Designing an antibody against a YdhG-like protein

The target is a YdhG-like domain-containing protein from Mycoplasmatota.

Target sequence: MNDVDLFLTELTPEAAARLSAILAHMRANHPELRDGLYYGMPAWRIGKYDFIAFSFHAAHYTLHTLDFDFLETIRARHPKAKFGKGSYRIKYQDEPASAELPMILDDLVRRMPLR

Starting antibody Fv, with heavy (HC) and light (LC) chains each numbered sequentially: VH: EVQLVESGGGLIQPGGSLRLSCVVSGFDLDFYLLSWIRQAPGKGLEWVSVINHSGKTYYADSVKGRFTISRDSSQNTLYLQMNSLRAEDTAVYYCARWDPLGDAWGQGTLVTVSS VL: DIQMTQSPSPLSASVGDRVTITCQASQDIYDNLNWYQQKPGKAPKLLIHDADVLAAGVPSRFSGSGSGTDFTFTISSLQPEDIATYYCQQHKNLRLTFGGGTKVEIK

Here is the predicted structure of the unmutated complex.
Amino acid sequence: MNDVDLFLTELTPEAAARLSAILAHMRANHPELRDGLYYGMPAWRIGKYDFIAFSFHAAHYTLHTLDFDFLETIRARHPKAKFGKGSYRIKYQDEPASAELPMILDDLVRRMPLR
Amino acid sequence: EVQLVESGGGLIQPGGSLRLSCVVSGFDLDFYLLSWIRQAPGKGLEWVSVINHSGKTYYADSVKGRFTISRDSSQNTLYLQMNSLRAEDTAVYYCARWDPLGDAWGQGTLVTVSS
Amino acid sequence: DIQMTQSPSPLSASVGDRVTITCQASQDIYDNLNWYQQKPGKAPKLLIHDADVLAAGVPSRFSGSGSGTDFTFTISSLQPEDIATYYCQQHKNLRLTFGGGTKVEIK
């Protein structure tokens, strides 16, 4: 059981379902990327200078990345969503936003060589 | 400009209590991982406590049960409530903001626990 | 907690020398390791983050390498202003433990 599998055991059922789906997608589609922890968050290092990480809260989970330009493209599609400088909050109730996430993850990984 | 300014240090007898404050500016403290780190005179750096993005708190074993980290975003202030102080708690206490793009530290405040 | 073991401590070297400091983690921390410089009376300054990424404005004579459990910090040509204590710190988890520090002195 790796670090992220242990992290799963500490989550609420709703948060665990979201992280489990993210893990399944990343392991199946990006097996070259090792999942781990980064500042206590489930994370994948993408290249030398960027990462994908997730934090989990009561009503939402948050995507973290240093690809600020890409986050702006998400903001354009989700103008009512909450964003920090390098973060995008997804409400658990927002099923369309969660369903979009596999495409977002794939795009973040593909953008790594261009950075 | 990002700034962190500690205050509340001083001389206190063993068994006493102090509350340290760290007033921040230039960022929203609810969006960052925040910590207290201490350094006893002539000694190395020791992390003391962390509060994460979701408000979950972590403590070094040496202070657990005696110290409480908290934050108040309306006052832009991070706190460290220190109870049951001991001589070995004598140190300069720094507050710090951790961020993948770089961290920011305050100047420190001295706590001396002596009879 | 993840224990961070630094060596040597202390270290004496001459101006122009290559200085090497090592840090060993008690478990795999991936590349989740920072190096800090601290001068007397000052807060620590981040030099290297995530094992080998130079922080903004940090001179290129500073470098880092390693992954897993074994990490190395190097000053390629020691300068007088590099007299300081250097610390490694892991950030795999939120118990952000530091190494014991290495005081670098000019002999």

All structures and binding effects here are computed estimates, untested by experiment.

The first mutant combines HC P100F and LC N32W. HC Pro100 rests against the target's Phe51 and Leu66, while LC Asn32 hydrogen-bonds to the backbone of its Leu37. (Residues without HC or LC are the target's.) With both substitutions, binding is expected to fall sharply from the starting design. HC Phe100 reaches further, adding Tyr38, Tyr39, Met41 and His64, but LC Trp32 trades the hydrogen bond for contact with Tyr38 and Arg45. Either crowding or the lost bond could be responsible.

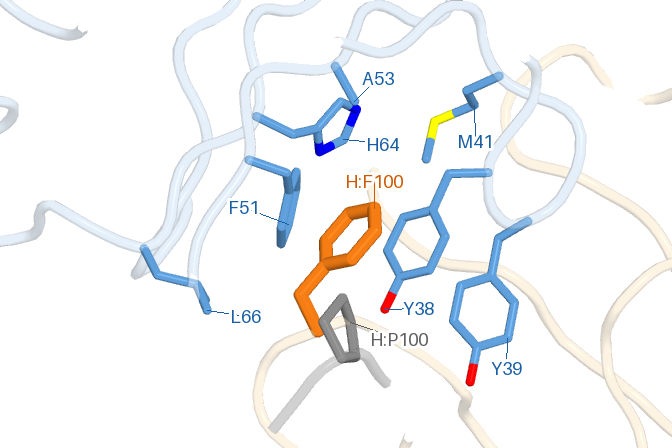
HC P100F near Tyr38, Tyr39, Phe51 and Leu66, with the old side chain gray, the new one orange and target residues blue. Throughout, dashed lines are the polar contacts of just the one model drawn; the text follows the consensus of the predictions, so the two can differ.

Next come LC H91F and N93S. LC His91 lies against Tyr38 and Tyr39, sharing a backbone hydrogen bond with the latter, and LC Asn93 only grazes Gly40. Carrying this pair, the antibody is probably a much weaker binder than the running best. LC Phe91 still meets both tyrosines, but the backbone bond disappears and LC Ser93 holds no lasting contact. The loop may have shifted, though neither substitution can be singled out.

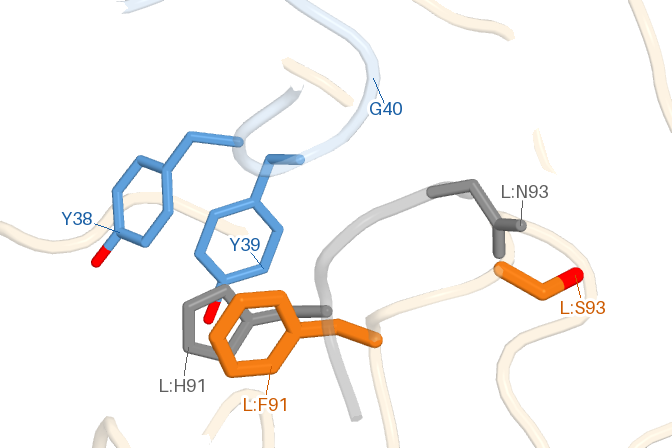
LC H91F and N93S beside Tyr38, Tyr39 and Gly40.

HC L33P replaces a CDR-H1 leucine that leans on Tyr39. The prediction is an improvement, and this mutant becomes the running best. HC Pro33 has no steady contact with the target, but nearby HC Asp28 gains a salt bridge to Arg89, and HC Phe31 reaches Thr62 and His64. Proline restricts the backbone, so it may help indirectly by reshaping the loop.

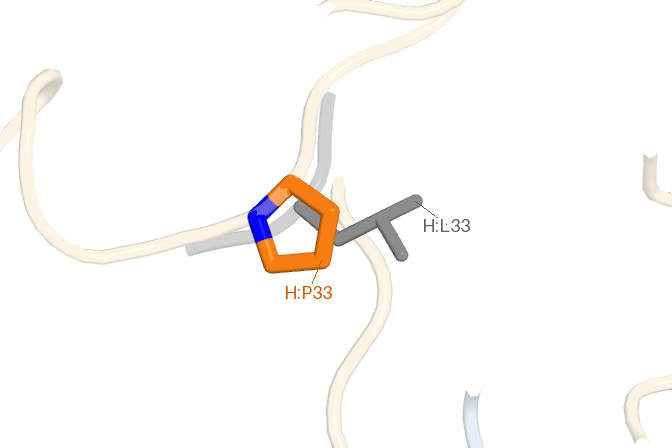
HC L33P, with the old binder laid onto the new pose and no target residue close enough to draw.

HC W98N changes a CDR-H3 tryptophan that by now only brushes Tyr39. In the model, the substitution favors binding, so it is carried forward. HC Asn98 is just as marginal a contact. However, HC Phe31 moves from Thr62 and His64 to Phe83 and Gly84, HC Leu101 regains Phe68, and the HC Asp28 bridge goes. Shedding an underused bulky ring may let the loops settle better.

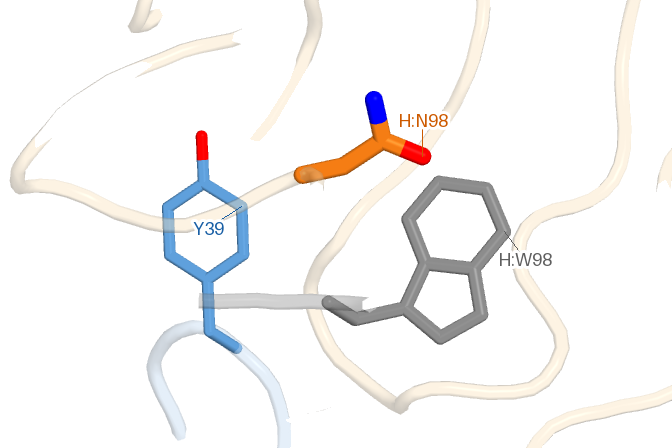
HC W98N near Tyr39.

LC N32A removes the CDR-L1 amide that bonds to the Leu37 backbone. This mutant is predicted to stick to the target less well than the running best. LC Ala32 makes no stable contact, and a methyl group cannot hydrogen-bond, which likely explains the drop.

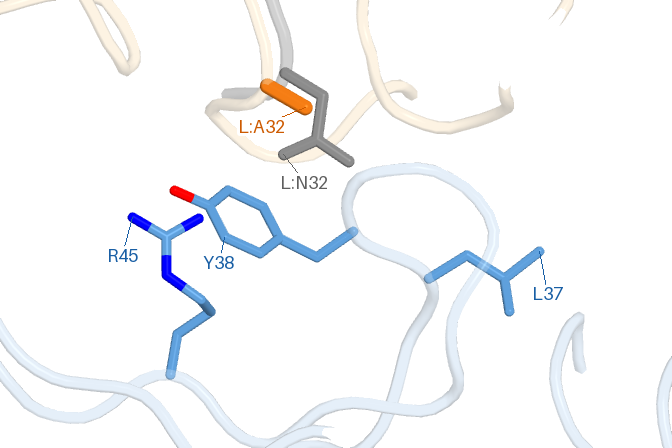
LC N32A near Leu37, Tyr38 and Arg45.

The next mutant pairs LC D50P with L94F. LC Asp50, in CDR-L2, nestles against Tyr38, hydrogen-bonds to it and forms a salt bridge with Arg45; LC Leu94 touches Tyr39. Here, modeled binding gets much worse. LC Pro50 meets only Lys48, and LC Phe94 sits against Gly40 instead of the tyrosine. Losing the aspartate's polar bonds looks costly, but the phenylalanine may contribute too.

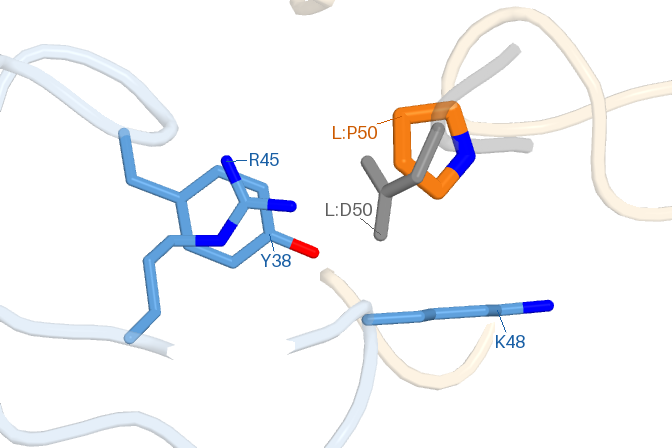
LC D50P near Tyr38, Arg45 and Lys48.

LC D31T alters another aspartate paired with Arg45, this one in CDR-L1. Binding is expected to decrease steeply relative to the running best. LC Thr31 hydrogen-bonds to the arginine, but LC Asp50 loses its own salt bridge there. Although LC Asp52 picks one up, a neutral hydroxyl seems a poor replacement for the charge.

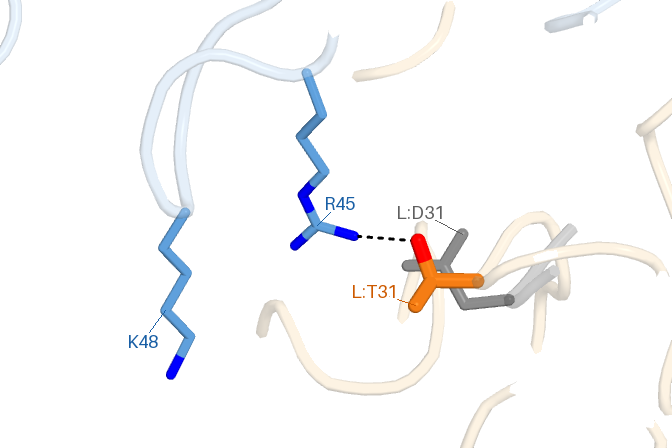
LC D31T beside Arg45 and Lys48.

LC D31L puts a hydrophobic side chain in place of that same partner of Arg45. With it, the antibody is probably a far weaker binder than the running best. LC Leu31 lies along the arginine, and the LC Asp50 bridge again breaks. Since both polar and greasy replacements suffer, the negative charge is probably what this basic patch needs.

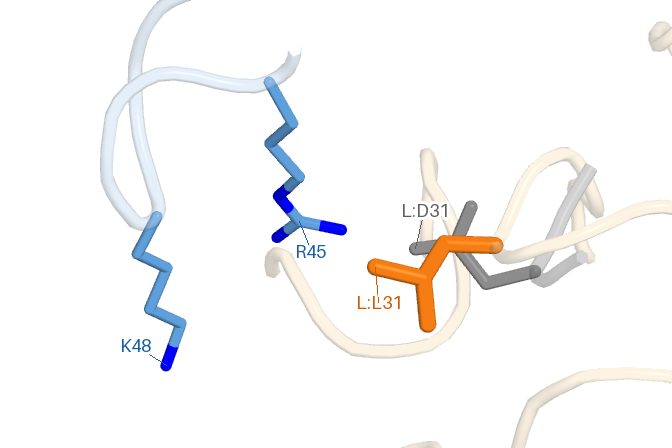
LC D31L beside Arg45 and Lys48.

HC D30E now comes together with LC H91F. HC Asp30 hardly reaches Arg89, while LC His91 has its contacts with Tyr38 and Tyr39. The computed result is an improvement, and both substitutions join the running best. HC Glu30 forms salt bridges with Lys82 and Arg89, plausibly thanks to its extra length. LC Phe91 keeps both tyrosines and, this time, the backbone bond to Tyr39, while HC Ser54 gains a bond to the Phe56 backbone. The credit cannot be divided, but phenylalanine is evidently acceptable in this setting.

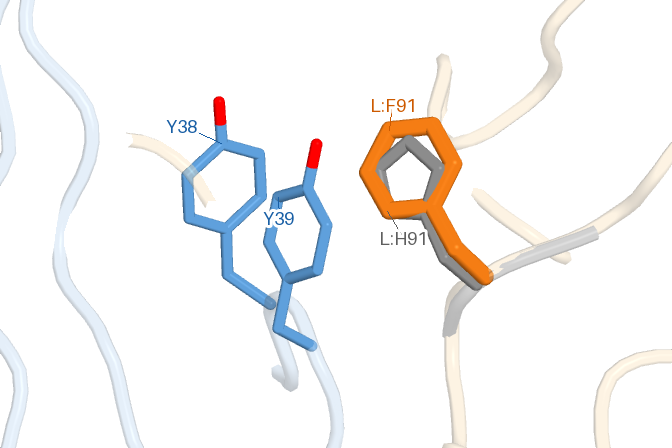
LC H91F against Tyr38 and Tyr39.

HC P100G strips away the CDR-H3 ring that now nests among Tyr38, Tyr39 and Phe51. The substitution is predicted to disfavor binding strongly. HC Gly100 merely skims the tyrosines and loses Phe51. Glycine probably leaves this aromatic pocket unfilled and loosens the loop as well.

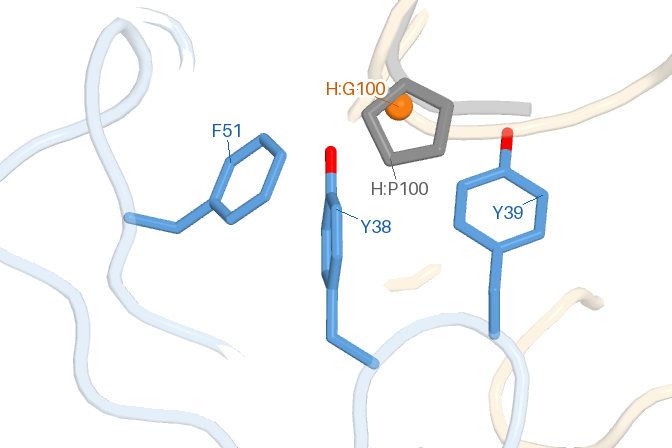
HC P100G near Tyr38, Tyr39 and Phe51.

Next are LC N32G and F91M, affecting the hydrogen bond to Leu37 and the ring against Tyr38 and Tyr39. In the model, this mutant holds the target far less well than the running best. LC Gly32 loses its hold, and LC Met91 keeps Tyr39 and its backbone bond but gives up Tyr38. The missing amide fits the alanine result, and the missing ring may add to the cost.

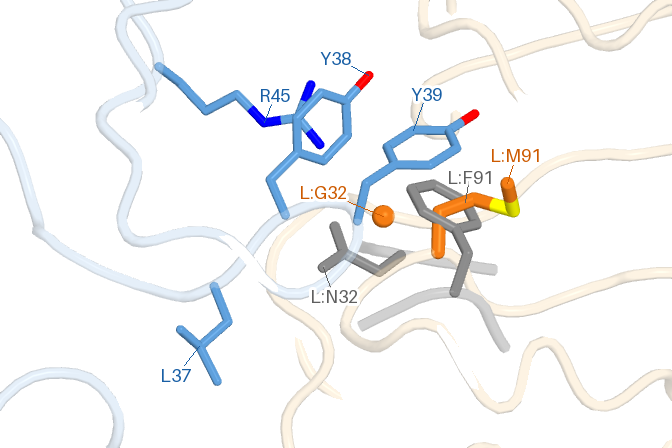
LC F91M and N32G near Leu37, Tyr38, Tyr39 and Arg45.

HC P100L is combined with LC Y30H. The proline occupies the aromatic pocket, while LC Tyr30 hydrogen-bonds to Asp3 and covers Gly36 and Leu37. For this pair, predicted binding gets much worse. HC Leu100 keeps the pocket contacts and adds Met41 and His64, but the shorter LC His30 scarcely reaches Asp3. The tyrosine's loss could explain this, though, as with phenylalanine, a larger residue at HC 100 does not rescue the pair.

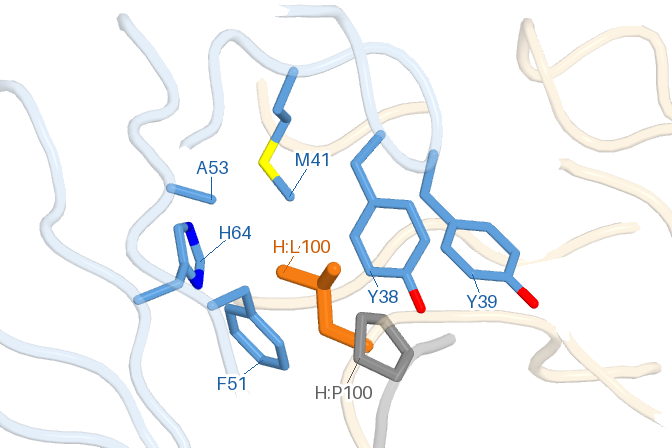
HC P100L among Tyr38, Tyr39, Met41, Phe51 and His64.

LC N93Q lengthens a CDR-L3 side chain that only grazes Gly40. Binding is expected to decrease relative to the running best. LC Gln93 grazes it too, so direct contacts explain little. Neighboring LC Leu94 slips off Tyr39, suggesting that the asparagine helps shape the loop, which would also fit the earlier serine mutant.

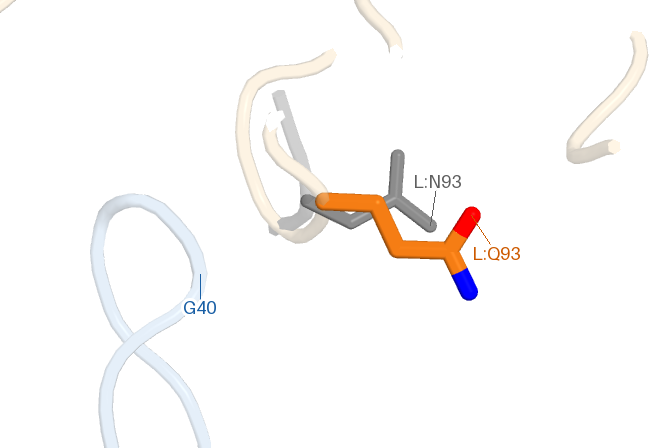
LC N93Q near Gly40.

HC F31L replaces a CDR-H1 ring lying across Phe83, Gly84 and Arg89. The resulting antibody is probably a weaker binder than the running best. HC Leu31 retains only Arg89, and HC Glu30 loses its bridge to that residue. A flat ring likely covers this surface better than a branched chain does.

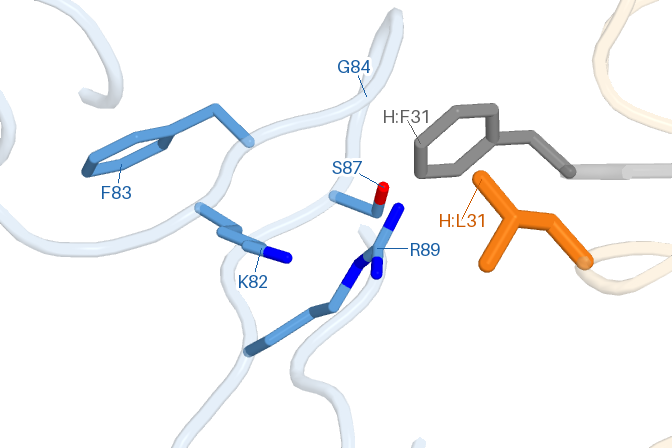
HC F31L near Phe83, Gly84 and Arg89.

HC F31K puts a positive charge in place of the same ring over Phe83, Gly84 and Arg89. The prediction is a large regression from the running best. HC Lys31 loses the ring's packing and lands close to Arg89, and the HC Glu30 bridge to it again breaks. Repulsion between like charges probably explains why lysine fares worse than leucine.

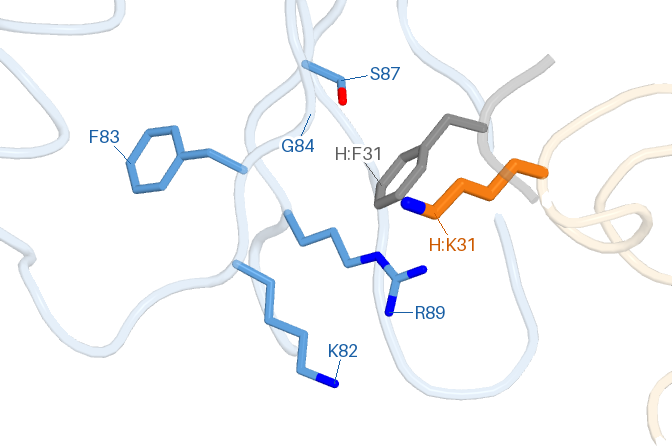
HC F31K near Lys82, Phe83, Gly84 and Arg89.

LC K92G and L94S both shrink CDR-L3 side chains. LC Lys92 forms a salt bridge with Asp3, touches Leu37 and shares a backbone bond with Gly40; LC Leu94 rests on Tyr39. Together they are predicted to disfavor binding heavily. The mutant cannot be placed reliably on the target, so its contacts are unknown. Removing a charge pair and a hydrophobic contact at once may leave the loop poorly anchored.

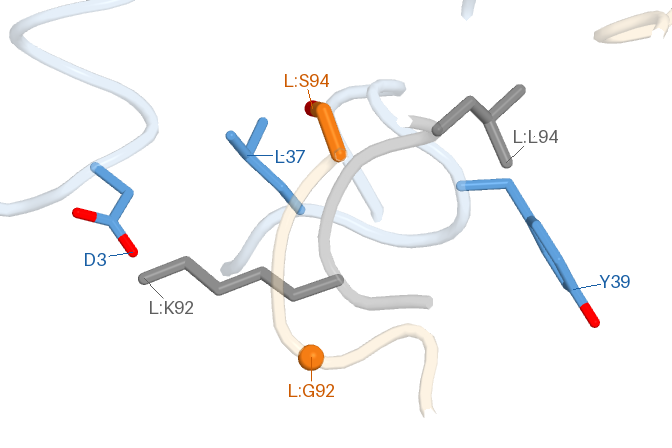
LC K92G and L94S with Asp3, Leu37 and Tyr39.

LC D31T returns alongside D50T. LC Asp31 now bridges Arg45 and Lys48, while LC Asp50 bridges Arg45 and hydrogen-bonds with Tyr38 and, through backbone, Lys48. This mutant is predicted to stick less well than the running best. Both threonines make neutral hydrogen bonds to Arg45, and LC Asp52 supplies a salt bridge to it. The lost charges likely hurt, though the contacts do not explain why the drop is milder than for D31T alone in an earlier design.

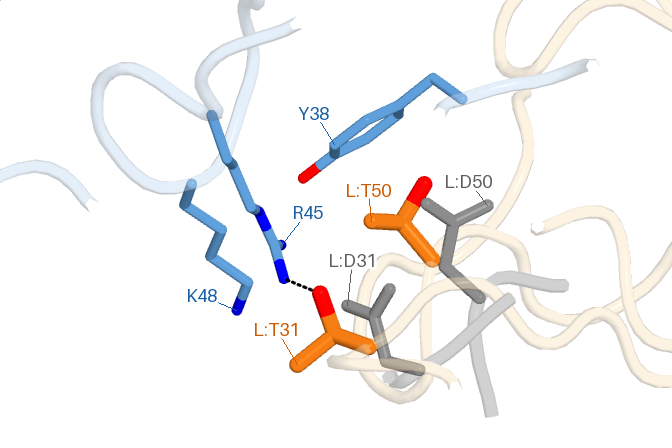
LC D50T and D31T near Tyr38, Arg45 and Lys48.

The best design overall carries HC D30E, L33P and W98N with LC H91F. Its interface is modeled with confidence, and it is predicted to bind far better than the starting antibody.

Final sequence: VH: EVQLVESGGGLIQPGGSLRLSCVVSGFDLEFYPLSWIRQAPGKGLEWVSVINHSGKTYYADSVKGRFTISRDSSQNTLYLQMNSLRAEDTAVYYCARNDPLGDAWGQGTLVTVSS VL: DIQMTQSPSPLSASVGDRVTITCQASQDIYDNLNWYQQKPGKAPKLLIHDADVLAAGVPSRFSGSGSGTDFTFTISSLQPEDIATYYCQQFKNLRLTFGGGTKVEIK

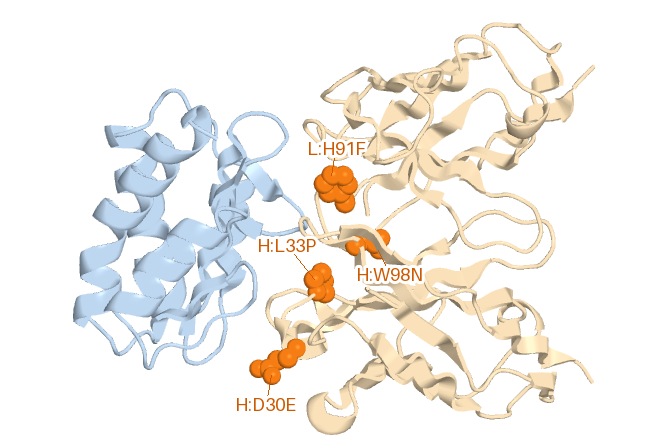
The final complex, with the target pale blue, the binder pale orange and side chains that differ from the start as orange spheres.

The predictions favor a binder that surrounds the target's Tyr38 and Tyr39 with well-fitted nonpolar groups: proline at HC 100, a ring at LC 91 and leucine at LC 94. Along the adjoining stretch, they favor asparagine at LC 32 for the Leu37 backbone, with LC Tyr30 and LC Lys92 facing Asp3, although these last two were changed only in pairs.

The basic patches appear to want acids: aspartates at LC 31 and 50 for Arg45 and Lys48, and glutamate at HC 30 for Lys82 and Arg89, next to a phenylalanine at HC 31. Where direct contact is minimal, the models prefer proline at HC 33 and asparagine at HC 98 and LC 93, perhaps for loop shape. The predictions argue against neutralizing the aspartates, putting a positive charge near Arg89, cutting anchoring residues down to glycine or alanine, and counting on a bulkier side chain to improve predicted binding just because it touches more.